Client: A tyrosine lies among the helices of this site, flanked by a phenylalanine and a leucine. It belongs to a phage tail tape measure protein from Enterobacteriaceae, possibly just one domain.

The target sequence: MTSISQSIDPLVQFSRETGVAIETIQTLGYAASVNGSSVDALQASLGEMTKRVGEFVSTGEGEAKDVAERLGLQFKDMNGQVKNSDAIFRELADKLHGMSQAEKFSVLDKMGIDRSMVQLLSMTGEEISSLQNKAEALGVVTQDQADQFAAYNDSLTHARERI

The starting minibinder: DDLIAELIYYANEFRENPSDEAARKLREVLARFKKAGGFDKTERKMVRFVDKILKILSSGDSDDAEIQFLFNRLELDEQILAAELEARRRRRR

A model of the two together, with the target as the first chain:
């Protein structure tokens, strides 16, 4: 098995599958890693949360229903669009603030969020945003750079297939 | 092309085995890059980021999480530039 080193292709694929911007995946990954979790746990949690939020928004049912109703979470913005997952994540953290550890774990389980994320999600949304801003200042791979990488790979694929 | 291949190599060596010697080698490549000129936007972005990493780490203020994040980002830049370099070489052939 190769190391856990990062690669651009899996990052882009995850972004497309979840609708989470690759910049956000990187900045929340940093925030998770400094708060007792990992990039892998963050990505798994974002994937499950996105799925469960989508189920509730589209059908009115699912595991996220109980959380949304009990905590008063709004998954849609003022325009009726599903909020970005980082906004939902920060709002969830704000709602969890002050809950007992048992209550926090119950909410995380219903949202499909890995238990290692509890430390990050015990911060305020503003504190999470501050960590994301720090990661952005350190430097992230942008969507434009990822698109450039994809263009180079298309060129390499054609070269390998030449007759 | 050779200078950019050295940048990728020594950035990888520095990331895999951080040391004063690895940093010195990488700074030597940066100095040669600044003299040479004529690089595209992708190449210049990686050079600027390597220069940024070396300055941040030389300050001694970074914790392990910041260092790991910077190294992860450097690895991604290495992949981007390596793909560009290989694509360019194959078009010449």
């Amino acid at each position: 098995m190769t190391s856990i080193s990062q690669s651009i292709d899996p990052l882009v694929q995850f972004s497309r599958e979840t609708g989470v911007a690759i910049e956000t995946i990187q900045t929340l990954g940093y925030a998770a890693s400094v708060n007792g979790s990992s990039v892998d746990a963050l990505q798994a949690s974002l994937g499950e949360m996105t799925k469960r939020v989508g189920e509730f928004v589209s059908t009115g049912e699912g595991e996220a229903k109980d959380v949304a109703e009990r905590l008063g979470l709004q998954f849609k913005d003022m325009n009726g669009q599903v909020k970005n997952s980082d906004a939902i994540f920060r709002e969830l953290a704000d709602k969890l603030h002050g809950m007992s550890q048992a209550e926090k774990f119950s909410v995380l389980d219903k949202m499909g969020i890995d238990r290692s994320m509890v430390q990050l999600l015990s911060m305020t949304g503003e504190e999470i945003s501050s960590l994301q801003n720090k990661a952005e200042a350190l430097g992230v791979v942008t969507q434009d750079q990822a698109d450039q990488f994809a263009a180079y790979n298309d060129s390499l694929t054609h070269a390998r297939e030449r007759i | 092309d050779d200078l950019i291949a050295e940048l990728i190599y020594y950035a990888n060596e520095f990331r895999e085995n951080p040391s004063d010697e690895a940093a010195r080698k990488l700074r030597e490549v940066l100095a040669r890059f600044k003299k040479a000129g004529g690089f595209d936007k992708t190449e210049r972005k990686m050079v600027r980021f390597v220069d940024k990493i070396l300055k941040i780490l030389s300050s001694g203020d970074s914790d392990d999480a910041e260092i790991q994040f910077l190294f992860n980002r450097l690895e991604l830049d290495e992949q981007i530039l390596a793909a560009e370099l290989e694509a360019r070489r194959r078009r010449r052939r």

Consultant: That is target Tyr152, which faces binder helix 4. Nothing here is measured: every structure and outcome comes from prediction. Each step modifies the template, the best design so far. Swapped residues are the binder's, and their partners are the target's.

Client: Lys52 in helix 3 hydrogen-bonds to the Ala137 and Leu138 backbone. In helix 4, Gln79 bonds to the Gln6 and Ile8 backbone, while Ile80 and Ala83 meet Phe149. Verdict on Lys52→Val + Gln79→Asn + Ile80→Tyr + Ala83→Tyr?

Consultant: Predicted to be very detrimental, with no reliable pose. Valine cannot make those bonds, asparagine may fall short, and two tyrosines may crowd the interface.

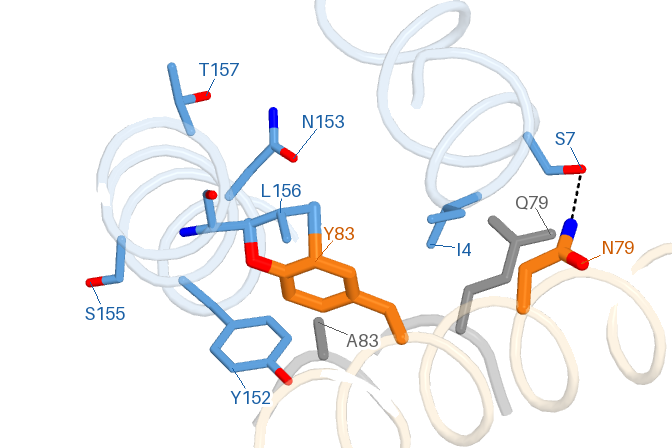
Gln79→Asn and Ala83→Tyr near target Ser7 and Tyr152, with old side chains gray, new ones orange and target residues blue. Here and below, any dashes link polar atoms that lie close in one sampled model; the text goes by what most predictions agree on, which may be fewer bonds.

Client: Glu66 in helix 4 rests on Leu138, and Ala83 on Phe149 and Tyr152. How would you characterise the impact of Glu66→Arg + Ala83→Glu?

Consultant: The modelled bound state is greatly destabilised, its placement uncertain. Burying a charge against aromatic rings is probably costly, though the charge reversal at 66 may contribute.

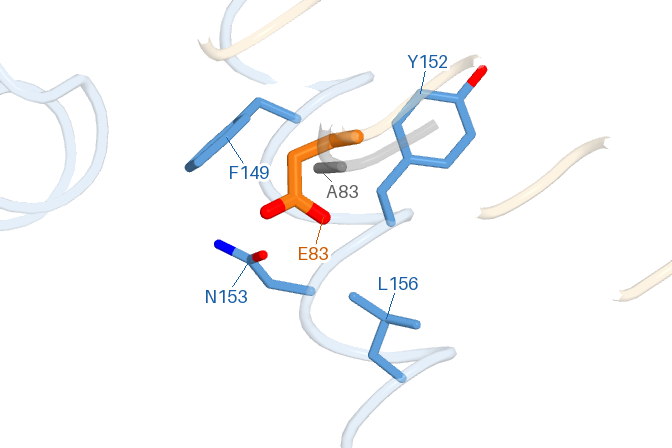
Ala83→Glu near target Phe149 and Tyr152.

Client: Thr42 in helix 3 and Glu84 in helix 4 both hydrogen-bond to Tyr152. Is Thr42→Ser + Glu84→Phe a help, a hindrance or neither?

Consultant: A predicted help, and the new template. Ser42 only grazes Gln148 and Tyr152, while Phe84 lies against Tyr152. Aromatic packing may outweigh the lost bonds, but the swaps share the credit.

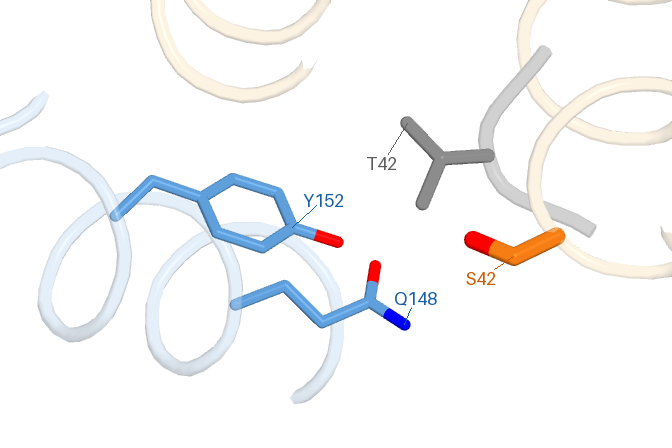
Thr42→Ser near target Gln148 and Tyr152.

Client: Along helix 4, Phe69 sits among Tyr30, Ala135, Leu138 and Gly139. Asn72 touches Gln6, Ile80 meets Ile8 and Phe149, and Glu86 meets Leu156. Does binding survive Phe69→Leu + Asn72→Gln + Ile80→Tyr + Glu86→Lys intact?

Consultant: No, predicted binding weakens sharply, without a dependable pose. Leucine may underfill the ring's space, and tyrosine may again be too bulky at 80.

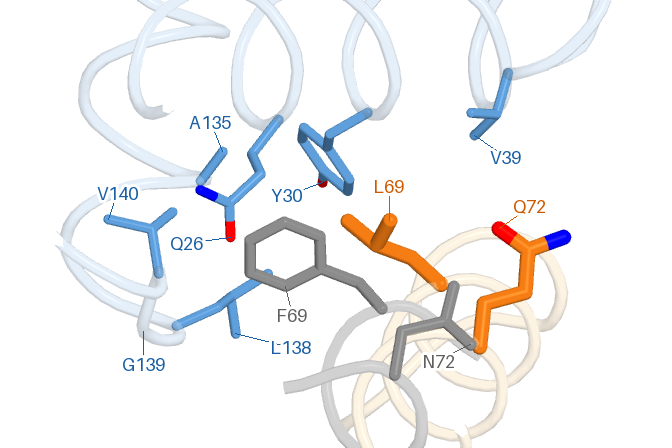
Phe69→Leu and Asn72→Gln near target Tyr30 and Leu138.

Client: Asn72 touches Gln6, and Gln79 bonds to Ser7 and the backbone either side. Verdict on Asn72→His + Gln79→Phe?

Consultant: Strongly detrimental in prediction, with no settled arrangement. Phenylalanine lacks the amide for those bonds, a likely cause, though His72 is not cleared.

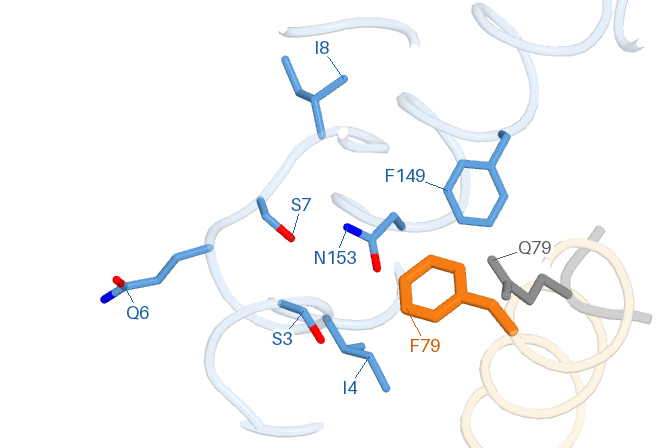
Gln79→Phe near target Gln6, Ser7 and Ile8.

Client: In helix 4, Arg73 bonds to Gln145 and the Val140 backbone, and Glu75 brushes Ser5 and Gln6. Leu76 nestles against Ile8 and Val141, and Arg90 against Leu156. What does Arg73→Glu + Glu75→Pro + Leu76→Arg + Arg90→Ser do to the bound state?

Consultant: It is heavily destabilised in the model, with no trustworthy pose. Proline may disrupt the helix, and Arg76 would bring charge to a greasy patch.

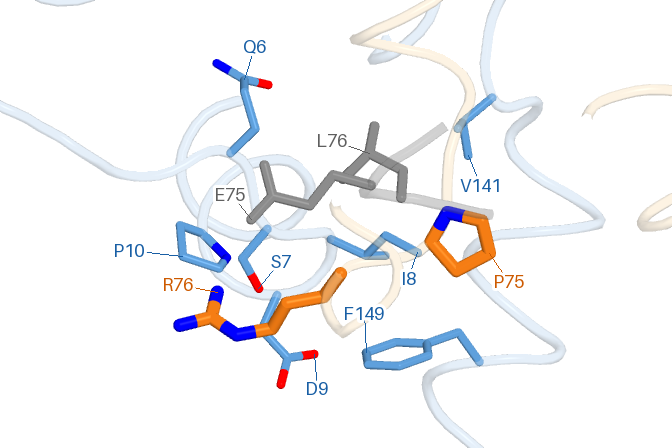
Leu76→Arg and Glu75→Pro, overlaid on the earlier pose, near target Ile8 and Val141.

Client: Glu66 now forms a salt bridge with Lys134, and both it and Leu70 cover Leu138. Would Glu66→Ser + Leu70→Glu help or hinder?

Consultant: A major predicted hindrance, leaving the docking uncertain. Losing the bridge and putting charge beside Leu138 are both plausible causes.

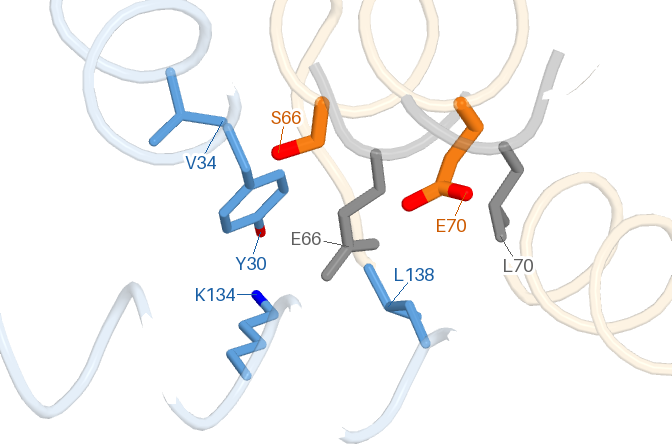
Glu66→Ser and Leu70→Glu near target Lys134 and Leu138.

Client: In helix 3, Met46 has no lasting partner and Phe49 leans on Gln145. Does binding survive Met46→Leu + Phe49→Gln?

Consultant: Yes, it is predicted to improve, making this the template. Leu46 skims Gln145, Gln49 bonds to the Leu138 backbone, and binder Asp40 gains a bond to Tyr152. An amide may suit this exposed backbone better than a ring.

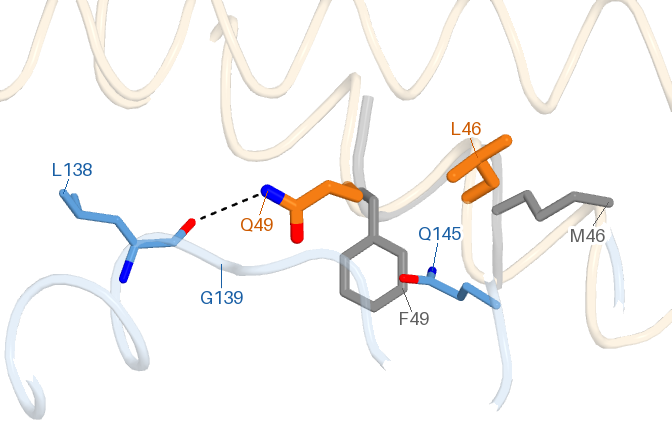
Phe49→Gln and Met46→Leu near target Leu138 and Gln145.

Client: Ile56 in helix 3 grazes Leu138, and Phe69 still lies between Tyr30 and Leu138. Verdict on Ile56→Lys + Phe69→Tyr?

Consultant: Highly detrimental, by prediction. Yet Tyr69 keeps the packing and bonds to the Ala135 and Gly139 backbone, while Lys56 still grazes Leu138. The contacts don't explain the drop.

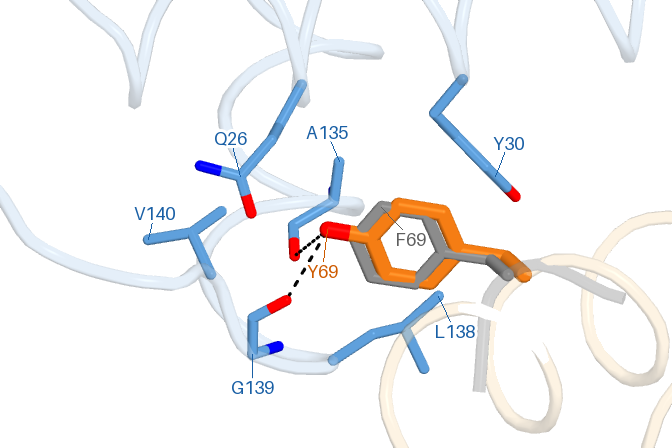
Phe69→Tyr near target Tyr30, Ala135 and Gly139.

Client: Phe69 has those same neighbours, Glu75 brushes Gln6, Asp77 lacks a steady partner, and Ala83 touches Phe149. How does Phe69→Tyr + Glu75→Ser + Asp77→Phe + Ala83→Val affect the bound state?

Consultant: It is stabilised in the model, and this becomes the template. Tyr69 makes both backbone bonds, Ser75 stays peripheral, Phe77 covers Val140 and Val141, and Val83 reaches Phe149 and Tyr152. Binder Gln49 shifts to Gln145 and the Val140 backbone, binder Ile56 settles on Leu138, and binder Asp40 and Ala65 lose their contacts.

Added hydrophobic contact probably helps, though no swap is isolated. Since Tyr69 is tolerated here, Lys56 looks the likelier culprit in the previous step.

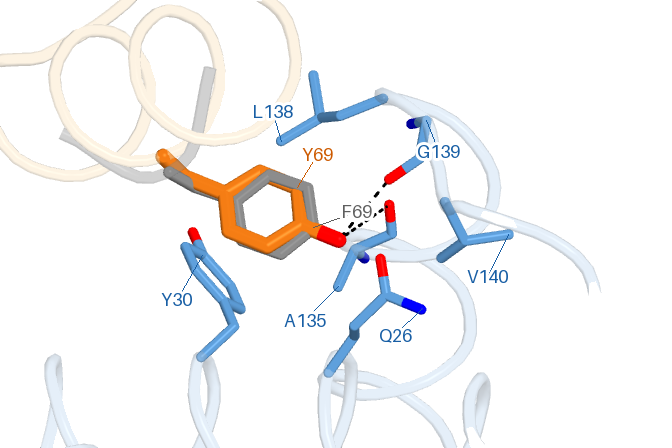
Phe69→Tyr near target Ala135, Leu138 and Gly139.

Client: Tyr69 and Gln79 both bond to target backbone, Ser75 skims Gln6, and Arg90 rests on Leu156. Is Tyr69→Leu + Ser75→Leu + Gln79→Tyr + Arg90→Asn a help or a hindrance?

Consultant: A large predicted hindrance, with no convincing pose. It probably forfeits backbone bonds at two separate patches.

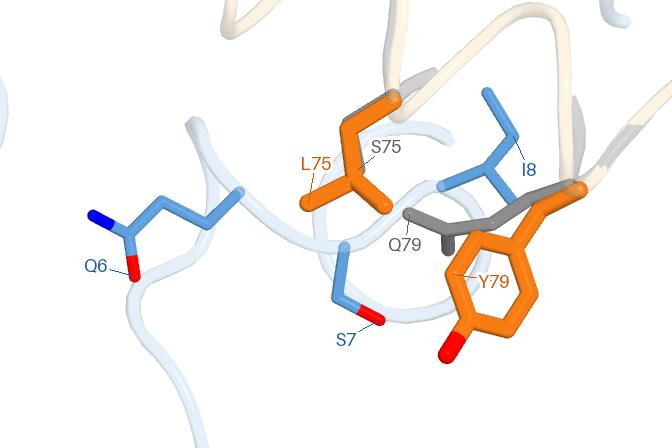
Gln79→Tyr and Ser75→Leu, overlaid on the earlier pose, near target Gln6 and Ile8.

Client: Tyr69 and Gln79 retain those bonds, Lys45 in helix 3 brushes Thr142 and Gln145, and Phe84 meets Gln148 and Tyr152. Does binding survive Lys45→Phe + Tyr69→Phe + Gln79→Phe + Phe84→Tyr?

Consultant: No, it is expected to weaken severely, and placement is unreliable. Earlier templates carried Phe69, so suspicion falls more on replacing Gln79 again.

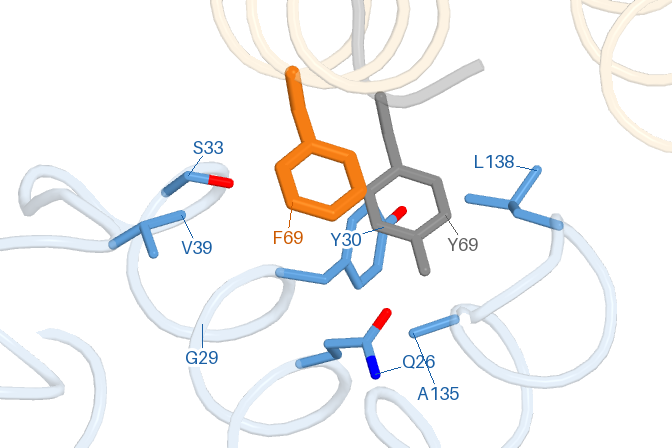
Tyr69→Phe near target Tyr30, Ala135 and Leu138.

Client: Leu76 contacts Gln6, Ser7, Ile8 and Val141, and Phe84 contacts Gln148 and Tyr152. Verdict on Leu76→Ile + Phe84→Leu?

Consultant: Predicted detrimental, though less drastically. Leu84 keeps both partners, but Ile76 loses Ser7. Binder Phe77 loses Val140 and binder Ile80 loses Val141, despite new contacts with target Ser5 and Gln6. Isoleucine's branching may disturb the packing, or leucine may cover Tyr152 less well.

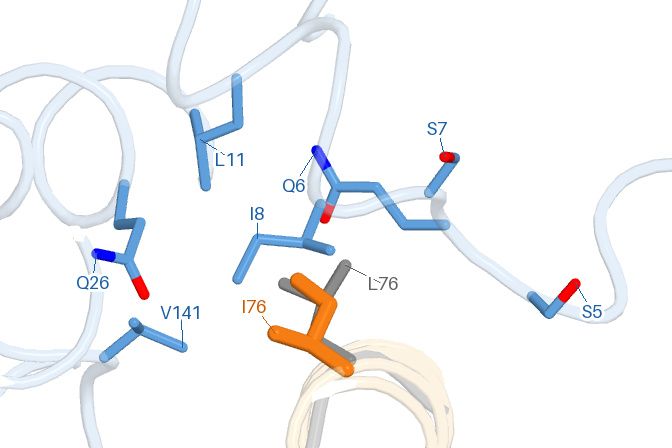
Leu76→Ile near target Ser7, Ile8 and Val141.

Client: Glu66 pairs with Lys134, Arg73 now bonds to Gln26, Gln79 holds the Gln6 and Ile8 backbone, and Ile80 meets Ile8 and Val141. What is the impact of Glu66→Lys + Arg73→Glu + Gln79→Arg + Ile80→Met?

Consultant: The computed bound state is badly destabilised, with no clear pose. Lys66 may repel Lys134, and two hydrogen-bonding side chains change too.

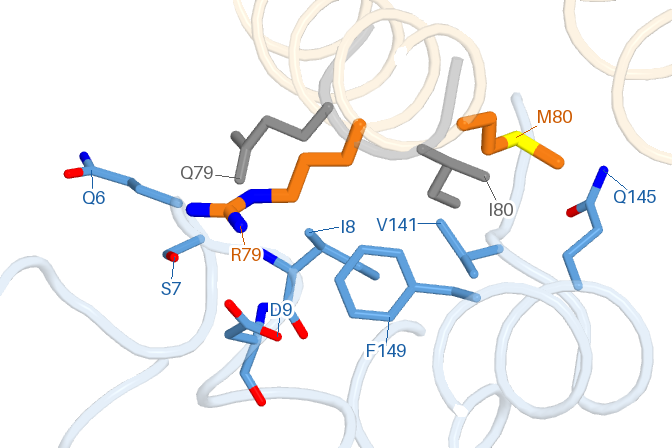
Gln79→Arg and Ile80→Met, overlaid on the earlier pose, near target Ile8 and Val141.

Client: Gln49 bonds to Val140 and Gln145, Ile80 meets Ile8 and Val141, Glu86 touches Leu156, and Ala87 touches Tyr152. Would Gln49→Lys + Ile80→Met + Glu86→Leu + Ala87→Asp help or hinder?

Consultant: A substantial predicted hindrance, although positions 49, 86 and 87 keep their partners. Met80 trades Val141 for Gln145 and Phe149, binder Ile56 leaves Leu138, and binder Ala65 regains Val34. Aspartate's charge against Tyr152 may be costly, but the contacts don't settle it.

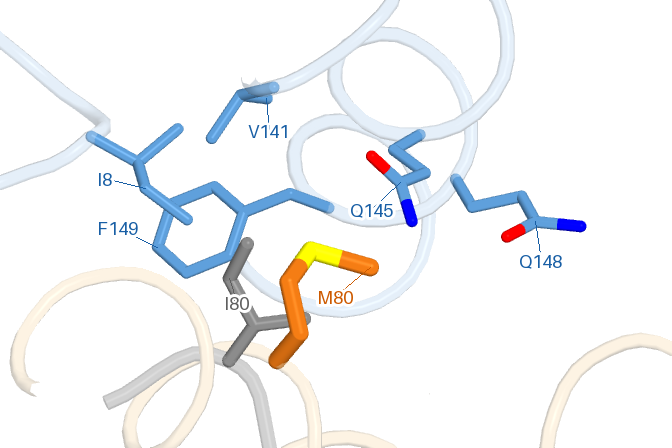
Ile80→Met near target Ile8, Val141 and Phe149.

Client: Which design comes out best?

Consultant: The template carrying Thr42→Ser + Met46→Leu + Phe49→Gln + Phe69→Tyr + Glu75→Ser + Asp77→Phe + Ala83→Val + Glu84→Phe. It is predicted to be far better than the start, with a confidently modelled interface.

Its sequence: DDLIAELIYYANEFRENPSDEAARKLREVLARFKKAGGFDKSERKLVRQVDKILKILSSGDSDDAEIQYLFNRLSLFEQILAVFLEARRRRRR

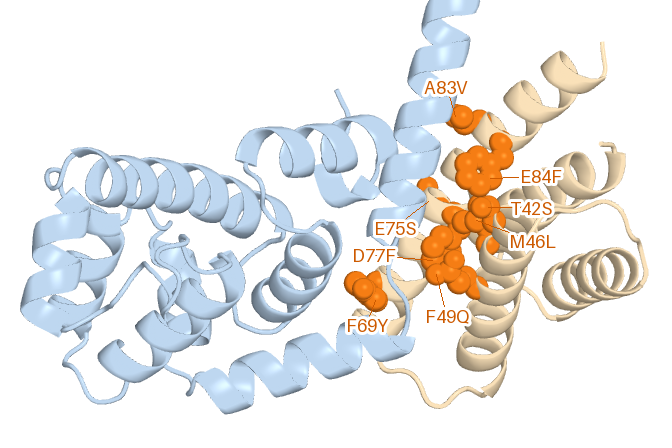
The final complex, target pale blue and binder pale orange, with side chains that differ from the start as orange spheres.

Client: So what does this target want?

Consultant: The predictions favor hydrophobic packing along helix 4: binder Leu70 on target Leu138, and binder Leu76, Phe77 and Ile80 over target Ile8, Val140 and Val141. Around target Tyr152, they favor small nonpolar residues at 83 and 87 and phenylalanine at 84. They also favor an aromatic ring at 69, binder Gln49, Lys52, Tyr69 and Gln79 bonding to target backbone, and binder Glu66 facing target Lys134.

They disfavor replacing Gln79, enlarging 80 to tyrosine, or putting charge at 56, 70, 76, 83 or 87. These swaps always came in groups, so each preference remains an inference.